User: The target is a bacterial HTH cro/C1-type domain-containing protein.

Target sequence: MLNRVKLFRIEKNLSQKKLAELVGVTRQTIGLIEKGQYNPTLHLCLQICYQLDKTLDQVFWIDQSEARKVEKS

Starting nanobody: QVQLVESGGGLVQPGGSLRLSCVASGFTDDDDDDYAMGWFRQAPGKEREGLSRIIVVGGGYTSYSDSVKGRFTISRDNAKNTVYLQMNSLKPEDTAVYYCARIDVESDYDDPYYYWGQGTQVTVSS

Structure prediction before any mutation:
């Protein structure tokens, strides 16, 4: 999932460790999210957005073509 | 020996313009982009105030405080390791010592690290 977590985390002077503590995940999870290699739950996305003082649109976006894919688990 | 050196300060009339420069040297940051560069100022008897920052991630995202938004512009020349602050429409209340800073936000640390320049005086007076 493409995102701007790293950009806005640095804007807020937050380390990966500090952001992870604030939203209740590991630093490694924050690292994976920043690389687009982890799909957070909506709840976690919102927690991150609240800490960054941003909206979902500002932090998390997905191409409309990717959002319309229907995948079976 | 890491160093930040500001220049470009001086005396200017209200409504005038100045361009500050900050040259960074001694930093080893090949592909490390966990930092920002910023401009701060401090007037006598007041706390140091953040004005603007530029973040390398995402192609150089910039932000500004409300007090300078629309009048000041931060920019960066990667080839010269130099950050600029273009200050337009200067007012007497902009009189202060202006500082360049590098703000390192390391992934394993709790708090950011600040590296400060020596400061350059800006005086706006008739």

Reply: All structures and outcomes described here are computed predictions, not experimental findings.

User: Numbering each chain sequentially, what does S107Y+D108E+P112Q do in the binder's CDR3?

Reply: Binder S107 rests against target Q16 and makes a backbone-to-backbone hydrogen bond with K17. Binder D108 forms a salt bridge with target R27, and P112 lies against target N13. The candidate is predicted to diminish binding sharply, so the starting design stays. No reliable pose emerges. Tyrosine may crowd the close backbone contact, but the three mutations cannot be judged separately.

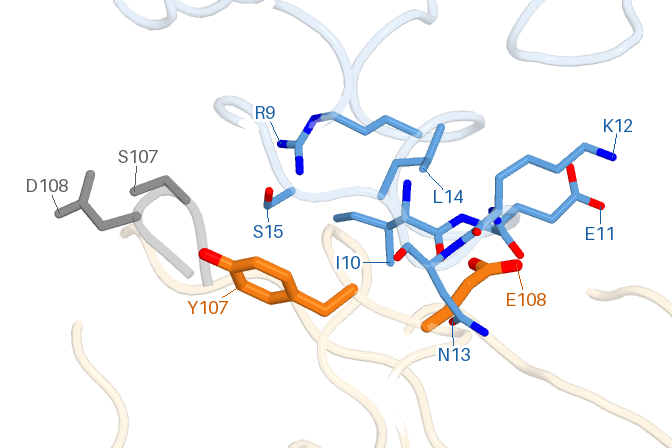
S107Y+D108E is overlaid on the earlier pose with target R9 through S15, with old side chains gray, new ones orange and target residues blue. Throughout, dashed lines are the polar contacts of just the one model drawn; only those that persist from model to model count as bonds in the text.

User: What about Y109D+P112Q?

Reply: In CDR3, the backbone of Y109 hydrogen-bonds to target S15, while P112 contacts target N13. This pair is predicted to diminish binding and is dropped. Its placement is uncertain, though losing proline's rigid ring could loosen the loop.

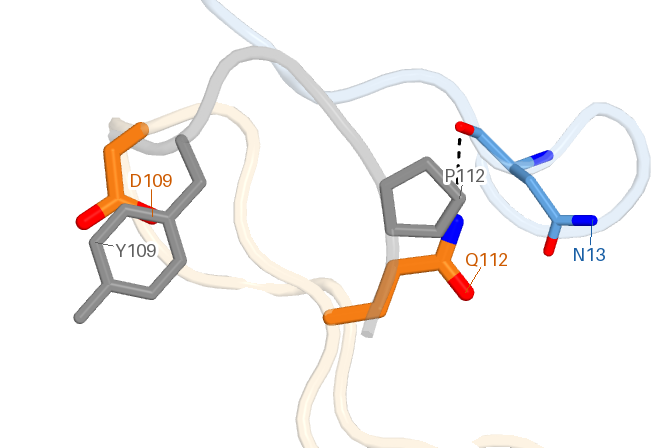
Y109D+P112Q is shown with target N13.

User: How does I103V+S107G fare?

Reply: CDR3 residue I103 only grazes target N13, whereas S107 holds target Q16 and K17. Binding is predicted to diminish, leaving the starting design ahead. The new contacts are unresolved; glycine might make the backbone pairing too flexible.

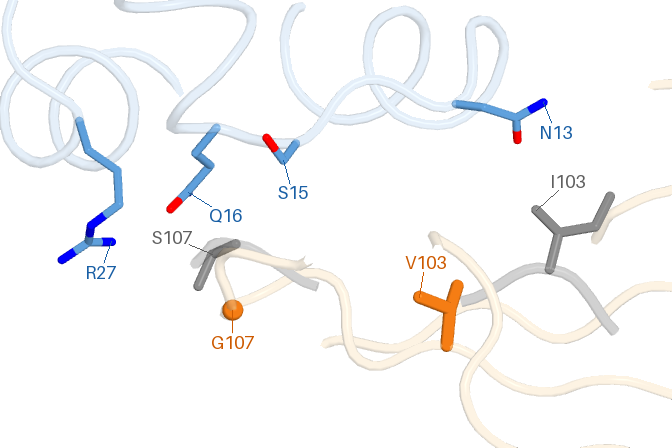
I103V+S107G appears with target N13, S15, Q16 and R27.

User: And E106P+S107A+Y109E?

Reply: In CDR3, E106 brushes target S15, S107 meets target Q16 and K17, and the Y109 backbone bonds to target S15. Together the mutations are predicted to boost binding, making this the best design so far.

The new residues keep those contacts. Elsewhere, binder D34 gains packing against target I10 and binder D108 against target R27, while binder D33 loses its salt bridge to target K6. Proline may steady the loop, and glutamate may suit a surface rich in lysine and arginine, but no single mutation can take the credit.

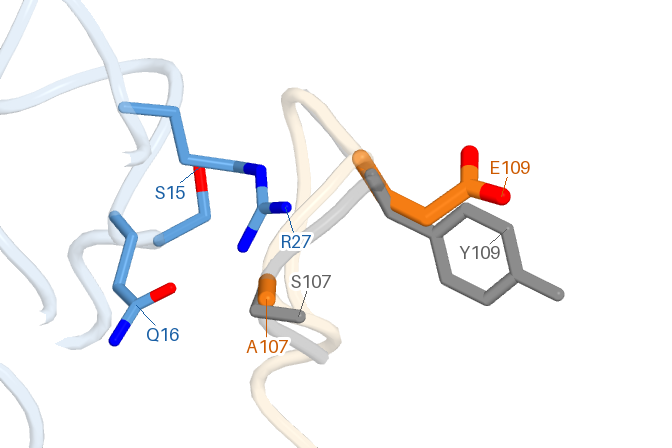
S107A+Y109E is drawn with target S15, Q16 and R27.

User: From that design, what does I55M+A107D+E109Y do?

Reply: I55 in CDR2 nestles against the target helix at L7, I10 and E11. Binder A107 meets target Q16 and K17, and the E109 backbone bonds to target S15. The candidate is predicted to diminish binding greatly and is discarded. With no dependable pose, a poorer methionine fit or an awkwardly placed aspartate charge is only a possibility.

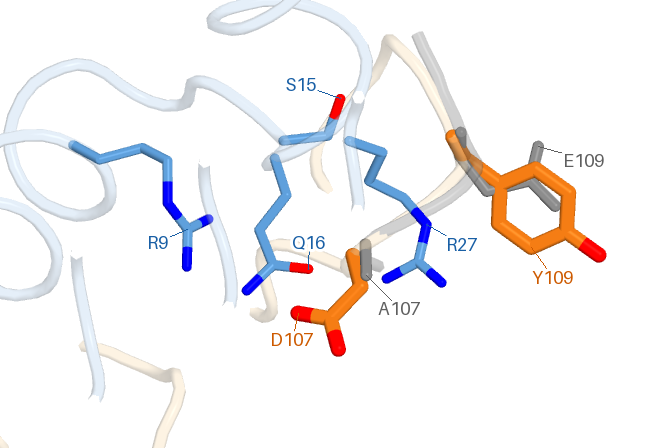
A107D+E109Y is shown with target R9, S15, Q16 and R27.

User: What happens with A36I+V105W?

Reply: A36 in CDR1 has a glancing contact with target I10, and V105 in CDR3 sits against target N13, L14 and S15. Predicted binding diminishes steeply, so neither mutation is kept. The complex is poorly defined. Both side chains grow, and there may be too little room for one or both.

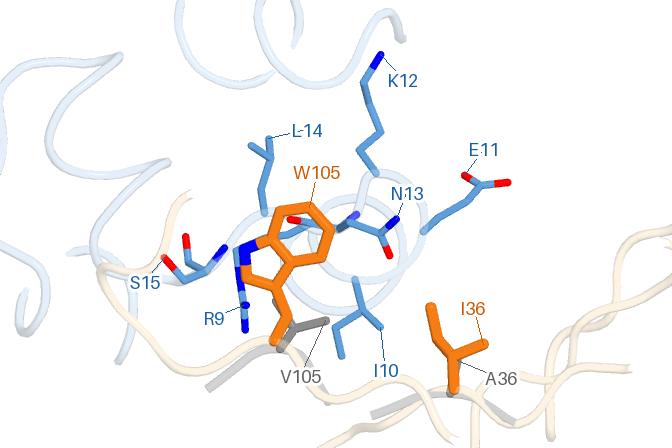
A36I+V105W is overlaid on the earlier pose with target R9 through S15.

User: What about R53H alone?

Reply: R53 in CDR2 hydrogen-bonds to the target's E11 backbone and to N13. Replacing it is predicted to diminish binding severely, so arginine stays. No trustworthy pose remains. Histidine is shorter and usually neutral, and probably cannot supply the same bonds at the end of the target helix.

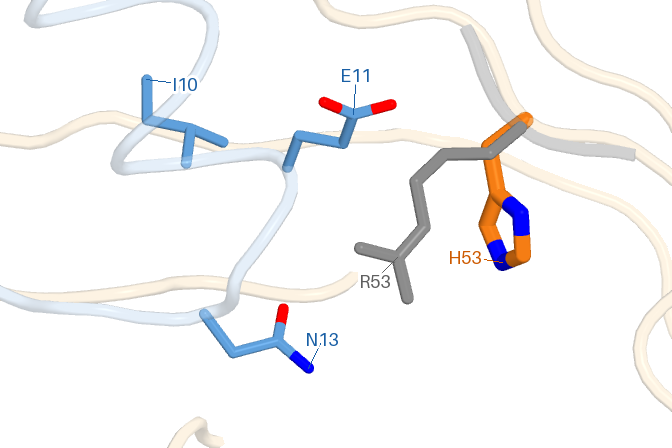
R53H is overlaid on the earlier pose with target I10, E11 and N13.

User: And A107S?

Reply: Binder A107 leans on target Q16 and pairs its backbone with that of K17. Restoring serine is predicted to leave binding about the same, and alanine is retained. Serine keeps both contacts and adds a backbone-to-backbone bond with target Q16. Either small residue seems to fit, which suggests that S107A was not the main source of the earlier gain.

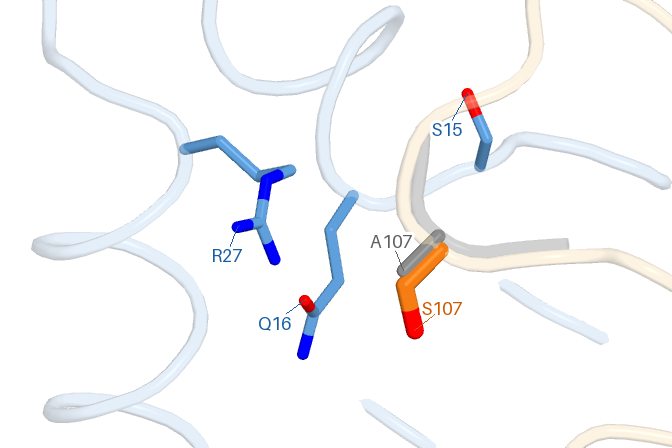
A107S appears with target S15, Q16 and R27.

User: What does D34F do?

Reply: D34 in CDR1 forms salt bridges with target K6 and R9 and touches I10. Phenylalanine is predicted to diminish binding and is not adopted. It lies against target K6 and I10, but the salt bridges disappear. Binder V105 gains contact with target I10, while binder V57 loses target K6. The new packing apparently cannot make up for the lost charge pairing.

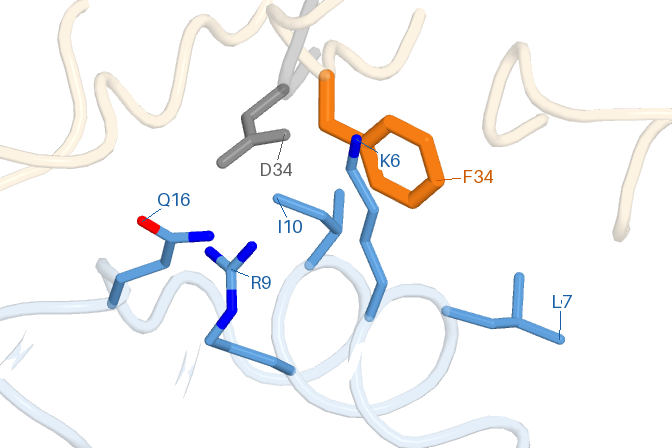
D34F is drawn with target K6, L7, R9, I10 and Q16.

User: How about A107G+D110E?

Reply: In CDR3, A107 holds target Q16 and K17, and D110 forms a salt bridge with target K17 near the like-charged E21. The pair is predicted to diminish binding and is set aside.

G107 now only skims target Q16, K17 and R27, and E110 just brushes target S15, so both bonds to K17 are gone. Binder Y61 also loses its hydrogen bond and packing with target E11, and binder V105 loses target S15. A looser backbone, a longer acidic side chain or both may shift the binder.

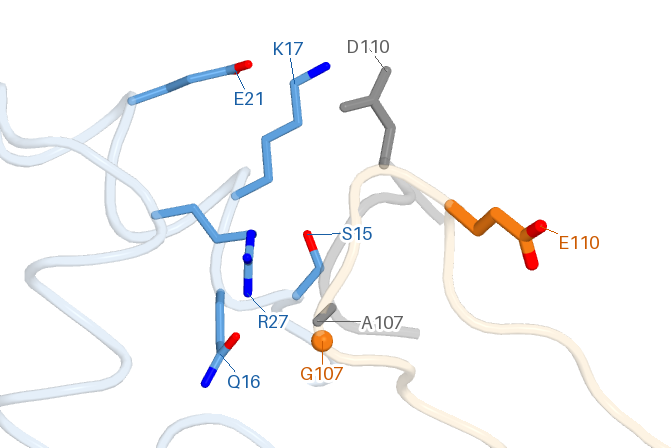
A107G+D110E is shown with target S15, Q16, K17, E21 and R27.

User: What comes of V57W+A107L+D108W?

Reply: V57 in CDR2 touches target K6. In CDR3, A107 meets target Q16 and K17, while D108 lies against target R27 and pairs with its charge. This candidate is predicted to diminish binding drastically and goes no further. It cannot be placed reliably; added bulk and the loss of an acidic partner for R27 are plausible causes.

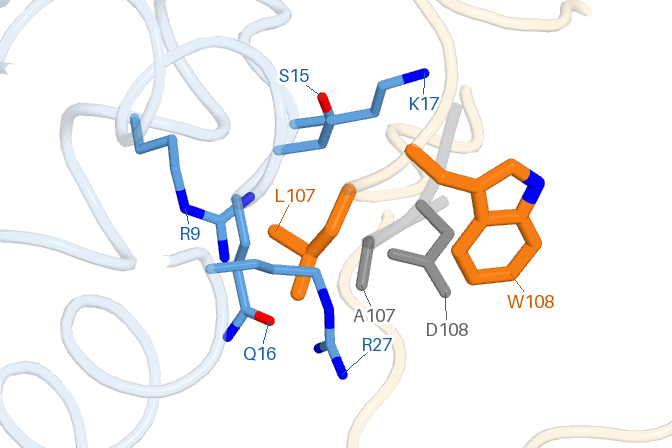
A107L+D108W is overlaid on the earlier pose with target R9, S15, Q16, K17 and R27.

User: And A107G+P112G?

Reply: Binder A107 contacts target Q16 and K17, and P112 rests on target N13. Binding is predicted to diminish greatly, so both residues stay. No clear pose emerges. Two glycines remove side-chain packing and probably make CDR3 harder to hold in shape.

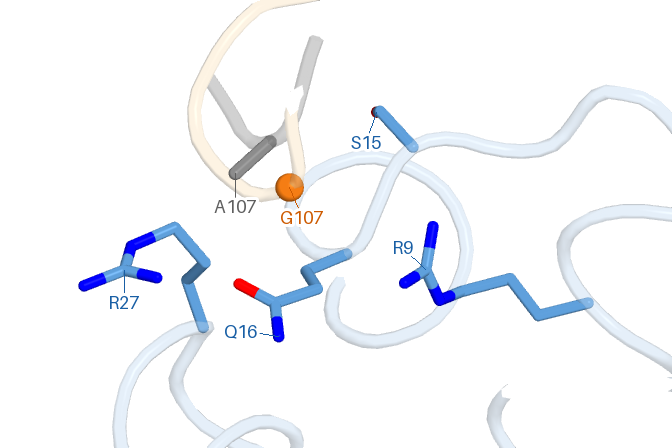
A107G appears with target R9, S15, Q16 and R27.

User: What about V105S+D111E+Y113R?

Reply: Of these CDR3 residues, only V105 contacts the target consistently, at N13, L14 and S15. The combination is predicted to diminish binding sharply and is rejected. Its contacts are uncertain. Serine may give up useful nonpolar packing, although the other mutations could also disturb the loop.

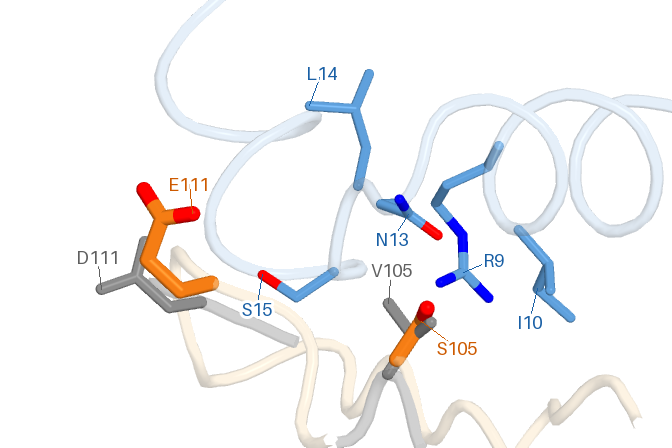
V105S+D111E is overlaid on the earlier pose with target R9, I10, N13, L14 and S15.

User: How does D34L fare?

Reply: Binder D34 pairs with target K6 and R9 and rests against I10. Leucine is predicted to diminish binding, so aspartate remains. There is no reliable pose to inspect, but two different hydrophobic replacements now fall short, suggesting that the negative charge matters.

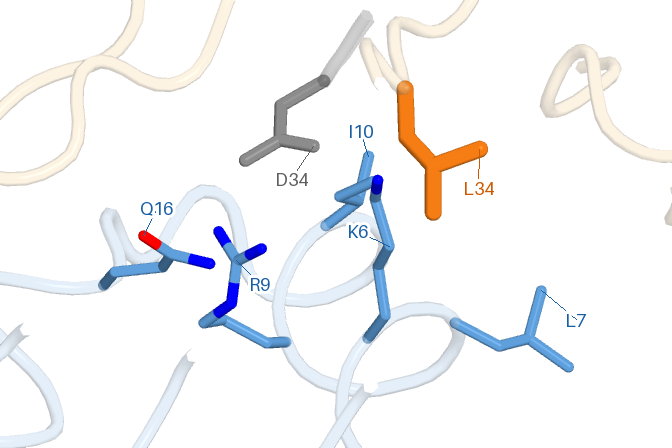
D34L is overlaid on the earlier pose with target K6, L7, R9, I10 and Q16.

User: What does V105I do?

Reply: Binder V105 lies along the target loop at N13, L14 and S15. Isoleucine is predicted to boost binding, and this candidate becomes the best design so far. I105 keeps those contacts and also reaches target I10. Its extra carbon probably fills a little space beside that hydrophobic residue while preserving valine's branched shape.

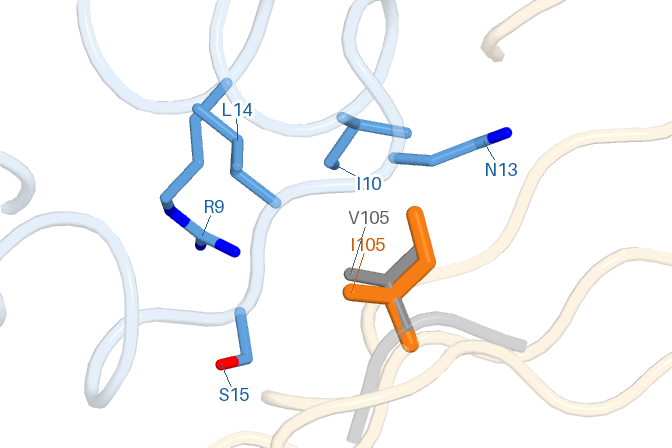
V105I is drawn with target R9, I10, N13, L14 and S15.

User: From there, what about V56E+G60S?

Reply: Neither CDR2 residue has a lasting contact with the target. The pair is predicted to boost binding and joins the best design so far. E56 and S60 make no consistent target contact either, so the contacts do not explain the gain.

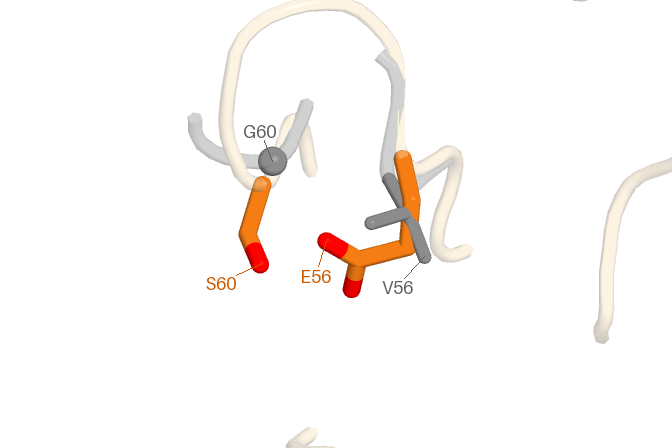
V56E+G60S is shown with no target residue near enough to draw.

User: And E56D+I105S+Y113R?

Reply: Binder I105 fits against target I10, N13, L14 and S15, while binder E56 and Y113 have no stable target partners. The mutations are predicted to diminish binding and are not carried forward. S105 only grazes target R9, N13, L14 and S15, and D56 and R113 remain unengaged. Binder R53 also loses a hydrogen bond to the backbone of target I10. Lost packing at 105 is the likeliest cause, though it is not isolated.

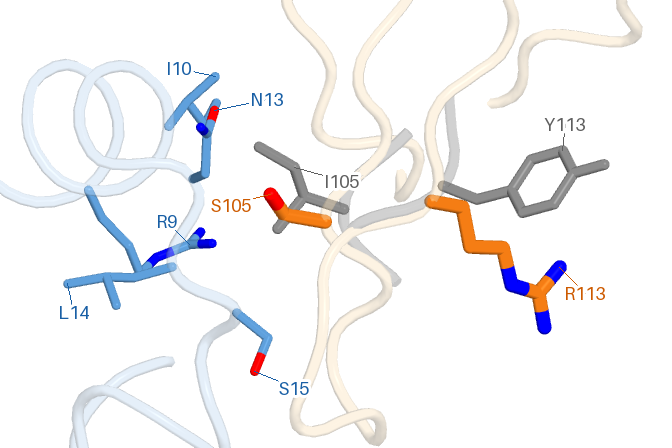
I105S+Y113R appears with target R9, I10, N13, L14 and S15.

User: Which design is best overall?

Reply: It carries V56E+G60S+V105I+E106P+S107A+Y109E. Together these are predicted to boost binding greatly over the start, with moderate confidence in the modelled interface.

Final sequence: QVQLVESGGGLVQPGGSLRLSCVASGFTDDDDDDYAMGWFRQAPGKEREGLSRIIEVGGSYTSYSDSVKGRFTISRDNAKNTVYLQMNSLKPEDTAVYYCARIDIPADEDDPYYYWGQGTQVTVSS

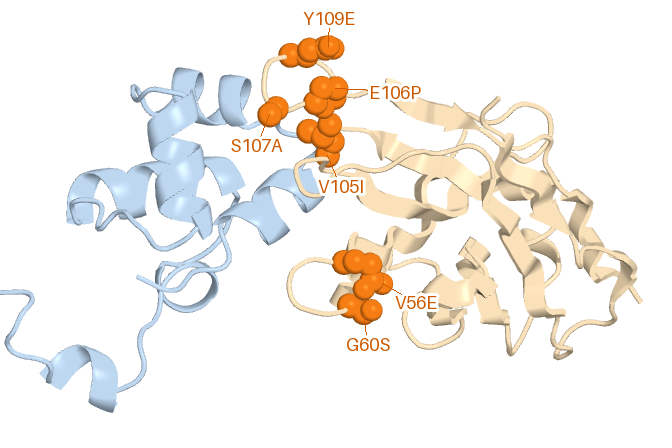
The whole complex shows the target in pale blue and the binder in pale orange, with side chains that differ from the start as orange spheres.

User: What does this target want from a binder?

Reply: Along the target helix from K6 to E11, the predictions favor nonpolar packing flanked by charged residues. Binder I55, V57 and Y61 cover the surface around target L7, although none is mutated alone. An acidic residue at binder 34 suits target K6 and R9, and arginine at 53 reaches the target's I10 and E11 backbones and N13.

Along target N13 to K17, they favor a close-fitting CDR3. That means a medium-sized, branched hydrophobic residue at 105, with isoleucine ahead of valine, and alanine or serine at 107, where the backbones pair. In the best design, the binder's E109 backbone bonds to target S15, D110 pairs with target K17, and P112 and Y114 meet target N13. Binder P106, E109, E56 and S60 are supported only as parts of combinations.

The predictions argue most directly against hydrophobic replacements at 34 and histidine at 53. Combined mutations also caution against serine or tryptophan at 105, glycine or anything larger than serine at 107, and replacing D108, D110 or P112.